Interviewer: The target is the transcriptional antiterminator Rof from Pseudomonadota: MRDYVPLYIPIACVEHERLEFAVLRRQKLSLSLRDESGNVRTLNALPTDVATRDQAEWLTYREDSGEVGVVRLDRIQSAKPA

The starting antibody Fv, numbered sequentially along each chain, is: VH: QVQLQQSGAELVKPGASVKLSCKASGYTFTYSGMYWVKQRPGQGLEWIGEIRTYDGITNFNEKFKSKATLTVDKSSSTAYMQLSSLTSEDSAVYYCTRLSSRSYWGQGTLVTVSA VL: DIQMTQSPASLSVSVGETVTITCRASENIRDDLAWYQQKQGKSPQLLVYAADYLTDGVPSRFSGSGSGTQYSLKINSLQSEDFGSYYCQHYYTRRLTFGGGTKLEIK

Backbone model:
Amino acid sequence: MRDYVPLYIPIACVEHERLEFAVLRRQKLSLSLRDESGNVRTLNALPTDVATRDQAEWLTYREDSGEVGVVRLDRIQSAKPA
Amino acid sequence: QVQLQQSGAELVKPGASVKLSCKASGYTFTYSGMYWVKQRPGQGLEWIGEIRTYDGITNFNEKFKSKATLTVDKSSSTAYMQLSSLTSEDSAVYYCTRLSSRSYWGQGTLVTVSA
Amino acid sequence: DIQMTQSPASLSVSVGETVTITCRASENIRDDLAWYQQKQGKSPQLLVYAADYLTDGVPSRFSGSGSGTQYSLKINSLQSEDFGSYYCQHYYTRRLTFGGGTKLEIK
């Protein structure tokens, strides 16, 4: 059985730039996120940072509750203006 | 750490061309476009243009369309700007930058055009 | 292209003073406005984005404000490390335009 955490597969440049501009514009997004089990959940959040670390790209976001989340870009199923 | 490392200073004659480089490290090069900015001594910042590093599509300030050529080499994670038909007006520091809230800029390359 | 008109072009002020730098866009840029600080011989550094949001590590004596076509950067209680040049820039379109800059000098 292979490693259970799949290798990071870079997303398209256009999608990465959309997230960078969403941070700069402080644009709230409706995010559909896939967890390790393949379950998808949707939330509204303000993207606050896009960073490269651990050979992957990560989005940091803040929900209206004040909760902070971090997600690897390839786990974002969709990101749309909220 | 994300780093943009630019090539060294250039001293060139009028009418020549020069090719400046900007080597990116610490991120996947094809994720962000590269922007180029001119700053003449004692003057302000001027946007020159951008190149989408994934497919090489460019967008230029009209003032620079015939002066600058932007290219990338994905295998070396390096962006290039060639400046042609140099005049004293082209003497400046040139920056590469990647738009982000994290403020990623190269250190600048001084180009001096002297007769 | 969207023109960015920045004023004043220069200021000579003392430590402890308060300064305001203004930037006018030729059309509504929807708060897609950044402020940069550039110290002598260094690359520009982003201070503010989205008109009023300070980047991490920027002291609270800096504040951005404005909307539509009129924007300002205010520096309260100026410190010696604040001298240098300041630029506004829009990113409302992908054709990024800078203001002409403001050189902030010690009196």

Designer: Every structure and binding outcome here comes from computation, not from measurement.

Interviewer: What does heavy R102K + light Y49Q do?

Designer: It scores about level with the starting design, which remains the current lead. In CDR-H3, lysine keeps arginine's salt bridge to target Asp49. At light framework position 49, glutamine trades tyrosine's contact with target Leu24 for hydrogen bonds to the backbone of Val23 and Leu24, plausibly an even exchange.

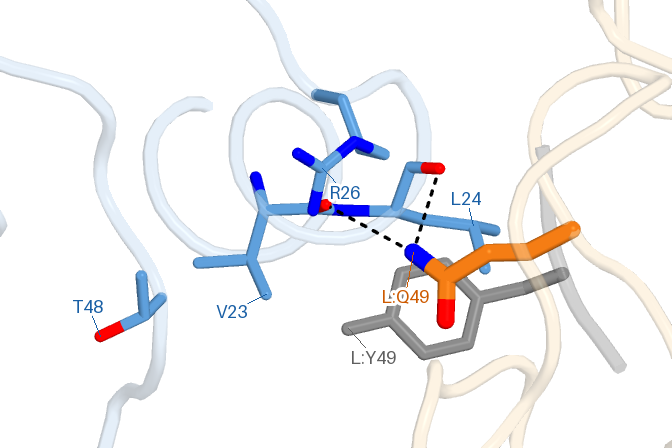
Light Y49Q near target Val23, Leu24, Arg26 and Thr48, with the old side chain gray, the new one orange and target residues blue. Here and below, any dashes link polar atoms that lie close in one sampled model; the description keeps to bonds found in a majority of the models.

Interviewer: And heavy S32G + S101H?

Designer: This pair is expected to enhance affinity and becomes the current lead. Ser101 in CDR-H3 only grazes the target, whereas histidine reaches Val23 and Asp49, hydrogen-bonding to Asp49 and the Thr48 backbone. Position 32 in CDR-H1 stays peripheral, and heavy Tyr31 loses a backbone hydrogen bond to target His16. Histidine's polar ring is the likelier contributor, though neither change is tested alone.

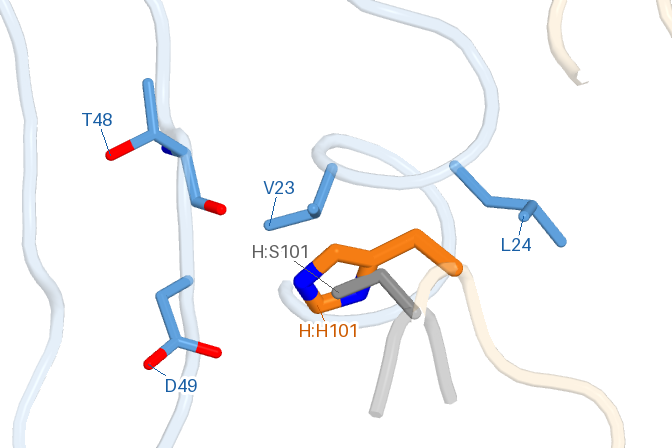
Heavy S101H beside target Val23, Leu24, Thr48 and Asp49.

Interviewer: How does heavy S100F + light Y53T fare?

Designer: It falls far behind in the prediction, with no reliable binding pose. In the current lead, Ser100 in CDR-H3 brushes target Leu24, and Tyr53 in CDR-L2 rests against target Arg26. Phenylalanine may be too bulky, or threonine too short.

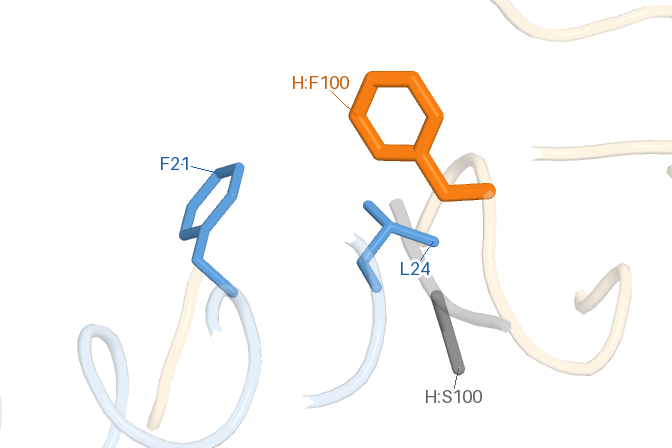
Heavy S100F, overlaid on the earlier pose, near target Phe21 and Leu24.

Interviewer: What about heavy S100D + light D32R?

Designer: It scores far below the current lead, and the model cannot place it with confidence. Asp32 in CDR-L1 forms a salt bridge with target Arg25, so arginine would turn attraction into repulsion. Aspartate at heavy 100 might also be poorly suited beside hydrophobic target Leu24.

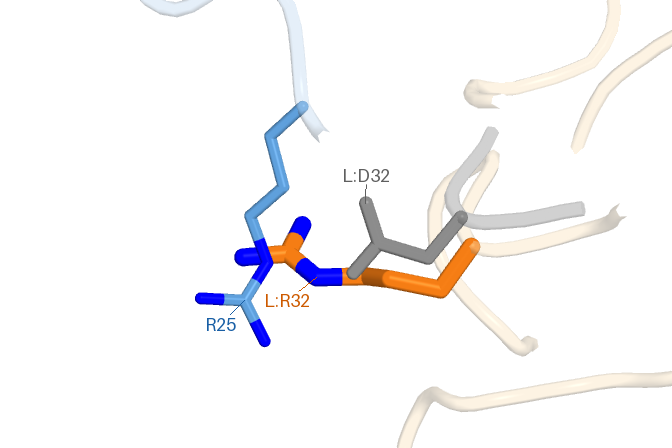
Light D32R, overlaid on the earlier pose, facing target Arg25.

Interviewer: Take heavy Y31K + light D32G.

Designer: Predicted affinity drops sharply, and no dependable pose emerges. Tyr31 in CDR-H1 lies against target Cys13, His16 and Glu57, a broad contact that flexible lysine may not reproduce. Glycine meanwhile removes the light Asp32 carboxylate that pairs with target Arg25.

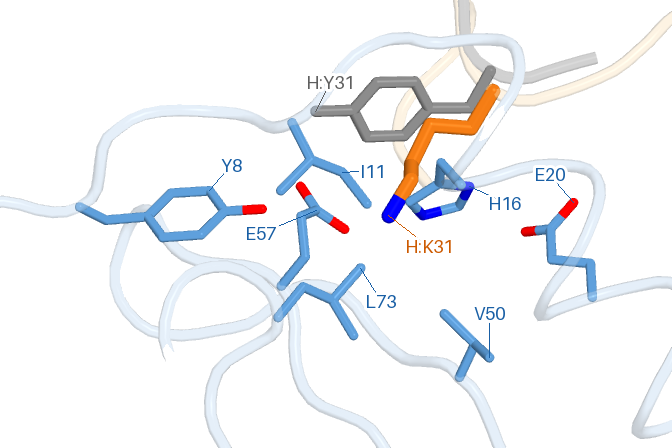
Heavy Y31K, overlaid on the earlier pose, among target residues including Tyr8, His16, Glu20 and Glu57.

Interviewer: What happens with light R30D + T93N?

Designer: It comes out ahead in the prediction and takes over as the current lead. Arg30 in CDR-L1 has no lasting contact, but aspartate joins light Asp32 in pairing with target Arg25. Position 93 in CDR-L3 makes no steady contact either way. Elsewhere, heavy Tyr54 and the heavy Gly33 backbone gain hydrogen bonds to target Glu17, and light Arg94 meets target Phe21. The better charge match is a plausible cause, although it isn't isolated.

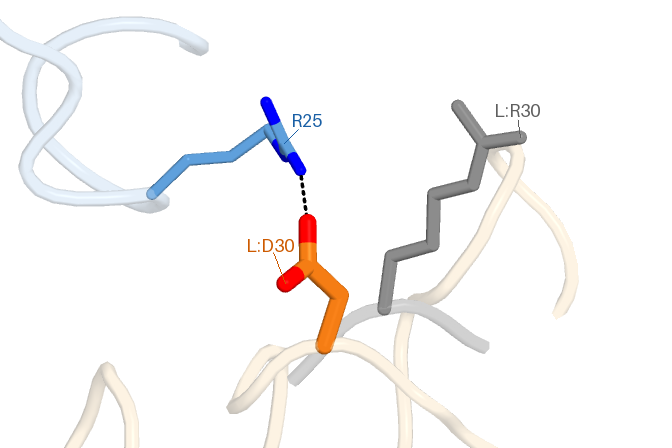
Light R30D beside target Arg25.

Interviewer: How about heavy H101L + light Y91I?

Designer: It lands far below the current lead, without a trustworthy pose. Leucine cannot make histidine's hydrogen bond to target Asp49. In CDR-L3, isoleucine lacks the ring and hydroxyl of Tyr91, which contacts target Leu24 and hydrogen-bonds to its backbone. Either loss could matter.

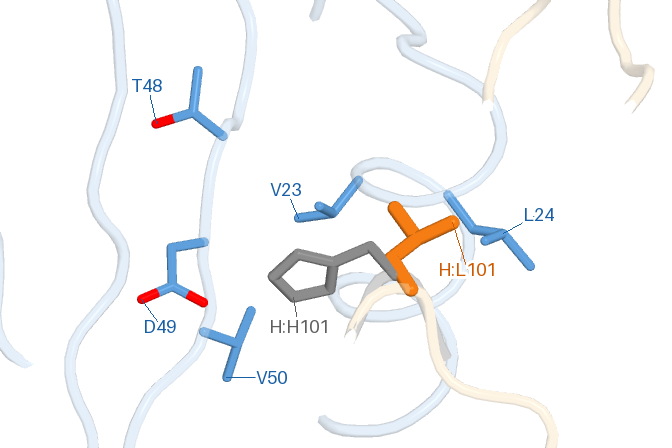
Heavy H101L, overlaid on the earlier pose, near target Val23, Leu24, Thr48, Asp49 and Val50.

Interviewer: And heavy R52Y + light Y49N?

Designer: This is expected to reduce affinity greatly. Arg52 in CDR-H2 only skims target Glu17, while tyrosine hydrogen-bonds to it and touches Cys13 and Val14. Light Asn49 keeps contact with target Leu24 and bonds to its backbone, but gives up Arg26. Heavy Tyr35 gains a hydrogen bond to target Glu17, while heavy Gly33 loses its own and heavy Tyr31 loses its bond to target Glu57. These mixed shifts don't explain so large a drop.

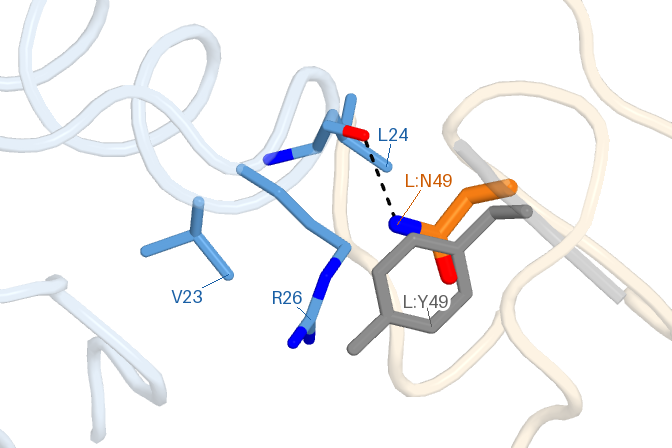
Light Y49N near target Val23, Leu24 and Arg26.

Interviewer: Where does light Y49F + Y53N land?

Designer: Behind the current lead in the prediction. Phe49 keeps tyrosine's contacts with target Leu24 and Arg26, and Asn53 still touches Arg26 while adding a hydrogen bond. The contacts give no clear reason, though a broad ring at light 53 may suit arginine's flat charged group better.

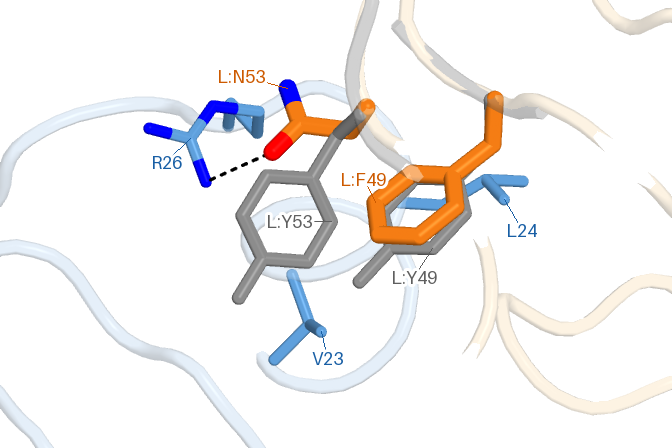
Light Y49F + Y53N near target Val23, Leu24 and Arg26.

Interviewer: What comes of light Y53D + Y91F?

Designer: It scores far below the current lead, and its placement is uncertain. Aspartate offers target Arg26 an opposite charge but removes the ring lying against it. Phenylalanine keeps the ring at light 91 but lacks the hydroxyl, the likely donor to the target Leu24 backbone.

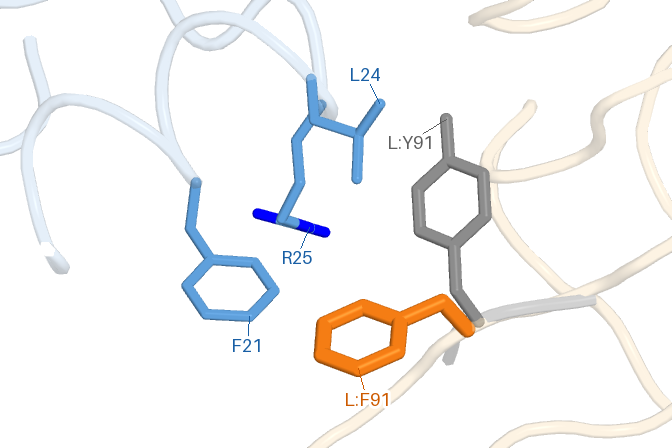
Light Y91F, overlaid on the earlier pose, near target Phe21, Leu24 and Arg25.

Interviewer: Consider heavy Y31F + L99I.

Designer: The prediction puts it behind. Phe31 still meets target His16 and Glu57, but loses Cys13 and the hydrogen bond to Glu57, which heavy Thr28 now supplies. In CDR-H3, Leu99 spans target Phe21 and Leu24, whereas isoleucine, branched differently, reaches only Phe21. Heavy Gly33 and Tyr54 also lose their bonds to target Glu17, so these modest substitutions seem to loosen the surrounding fit.

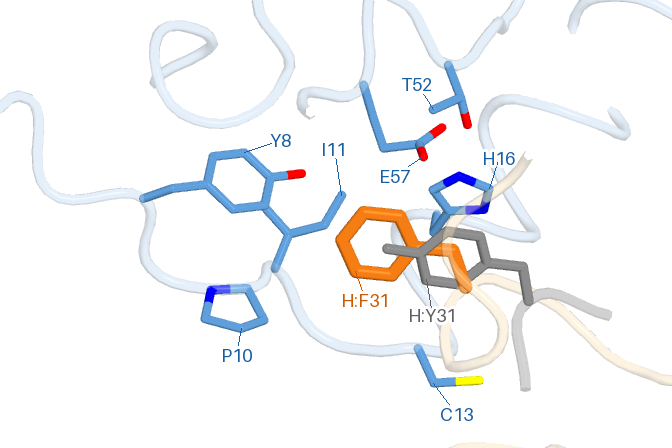
Heavy Y31F among target residues including Cys13, His16 and Glu57.

Interviewer: What about heavy Y54H + light D32G?

Designer: It is expected to reduce affinity. Tyr54 in CDR-H2 covers target Cys13, Val14 and Glu17, hydrogen-bonding to Glu17, but the shorter histidine retains only Cys13. Light Gly32 loses hold of target Arg25, and heavy Gly33 loses its bond to target Glu17. A pose survives here, hinting that glycine alone may not account for the earlier collapse with heavy Y31K, though the lead then lacked light Asp30.

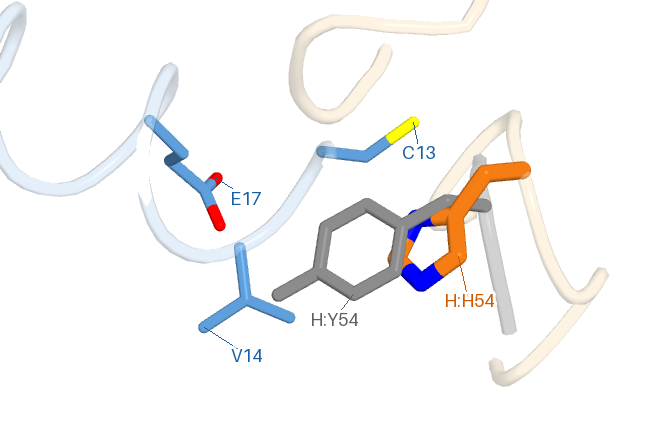
Heavy Y54H near target Cys13, Val14 and Glu17.

Interviewer: How does heavy H101N + light Y53D do?

Designer: It scores below the current lead. Heavy Asn101 touches target Val23 and hydrogen-bonds to Asp49 and the Thr48 backbone, but lacks histidine's close fit against Asp49. Light Asp53 and Asp52 both form salt bridges with target Arg26, while light Tyr49 loses contact with it and heavy Gly33 and Tyr54 lose their bonds to target Glu17. The added charge pairing apparently fails to offset those losses.

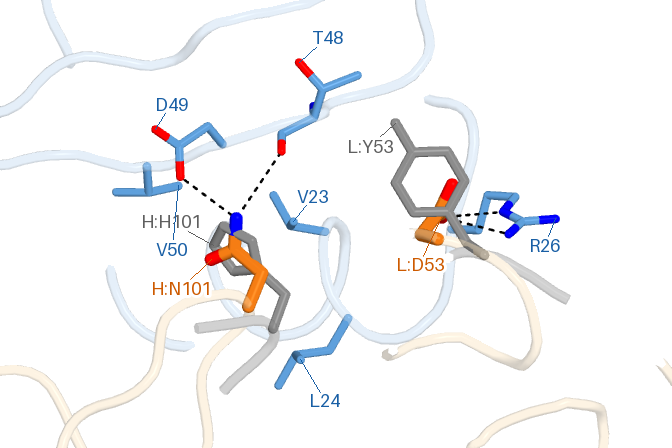
Heavy H101N + light Y53D near target Val23, Leu24, Arg26, Thr48, Asp49 and Val50.

Interviewer: And light Y53K + Y91F?

Designer: Expected affinity falls steeply, with no settled pose. Lysine would replace the ring against target Arg26 with a like charge, and phenylalanine again cannot hydrogen-bond through its side chain to target Leu24. Every variant replacing light Tyr91 loses its pose, whereas Y53D keeps one when Tyr91 stays. That suggests the hydroxyl matters, though it is never removed alone.

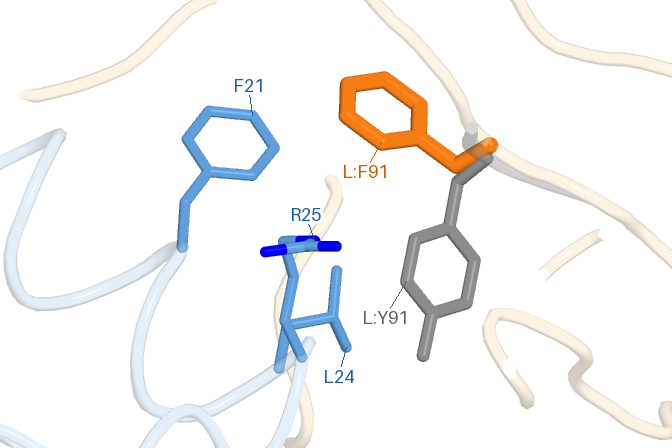
Light Y91F, overlaid on the earlier pose, beside target Phe21, Leu24 and Arg25.

Interviewer: What does heavy Y31N + Y35I give?

Designer: It comes out behind in the prediction. Asn31 hydrogen-bonds to target His16 and Glu57 and still touches His16, but no longer lies against Cys13 or Glu57. Also in CDR-H1, isoleucine loses Tyr35's faint contact with target Phe21. Hydrogen bonds may not make up for the missing aromatic surface.

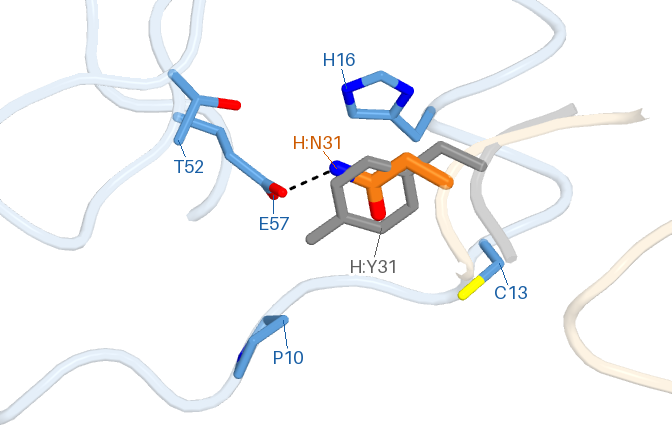
Heavy Y31N near target Pro10, Cys13, His16, Thr52 and Glu57.

Interviewer: Which design is best overall?

Designer: The one carrying heavy S32G + S101H and light R30D + T93N. It scores far above the start, with a moderately confident predicted interface. Its sequence is: VH: QVQLQQSGAELVKPGASVKLSCKASGYTFTYGGMYWVKQRPGQGLEWIGEIRTYDGITNFNEKFKSKATLTVDKSSSTAYMQLSSLTSEDSAVYYCTRLSHRSYWGQGTLVTVSA VL: DIQMTQSPASLSVSVGETVTITCRASENIDDDLAWYQQKQGKSPQLLVYAADYLTDGVPSRFSGSGSGTQYSLKINSLQSEDFGSYYCQHYYNRRLTFGGGTKLEIK

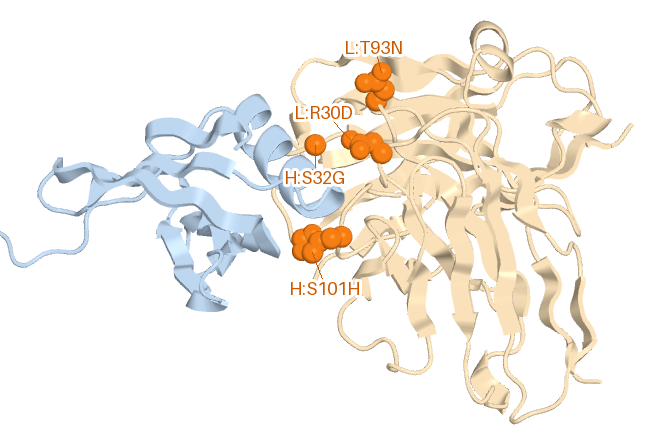
The final complex, with the target pale blue, the binder pale orange and side chains that differ from the start as orange spheres.

Interviewer: What does this target want from a binder?

Designer: The predictions favor matched charges around a hydrophobic patch. Light Asp30 and Asp32 meet target Arg25, while light Arg94, heavy Arg98 and heavy Arg102 pair with target Glu17, Glu20 and Asp49, respectively. Lysine appears tolerated at heavy 102. Heavy Leu99 covers target Phe21 and Leu24, and heavy 101 favors histidine's polar ring against target Val23 and Asp49.

Tyrosines that combine surface contact with hydrogen bonding are favored at heavy 31, heavy 54 and light 91, facing target Glu57, Glu17 and the Leu24 backbone. Light Tyr49 and Tyr53 supply rings beside target Arg26.

The predictions argue against positive charges facing target Arg25 or Arg26, bulk or charge at heavy 100, tyrosine at heavy 52, and shrinking the interface tyrosines, apart from a seemingly tolerated glutamine at light 49. Heavy Glu50 remains near like-charged target Glu17, an untested mismatch. Since all changes come in pairs, these preferences at single positions are inferences.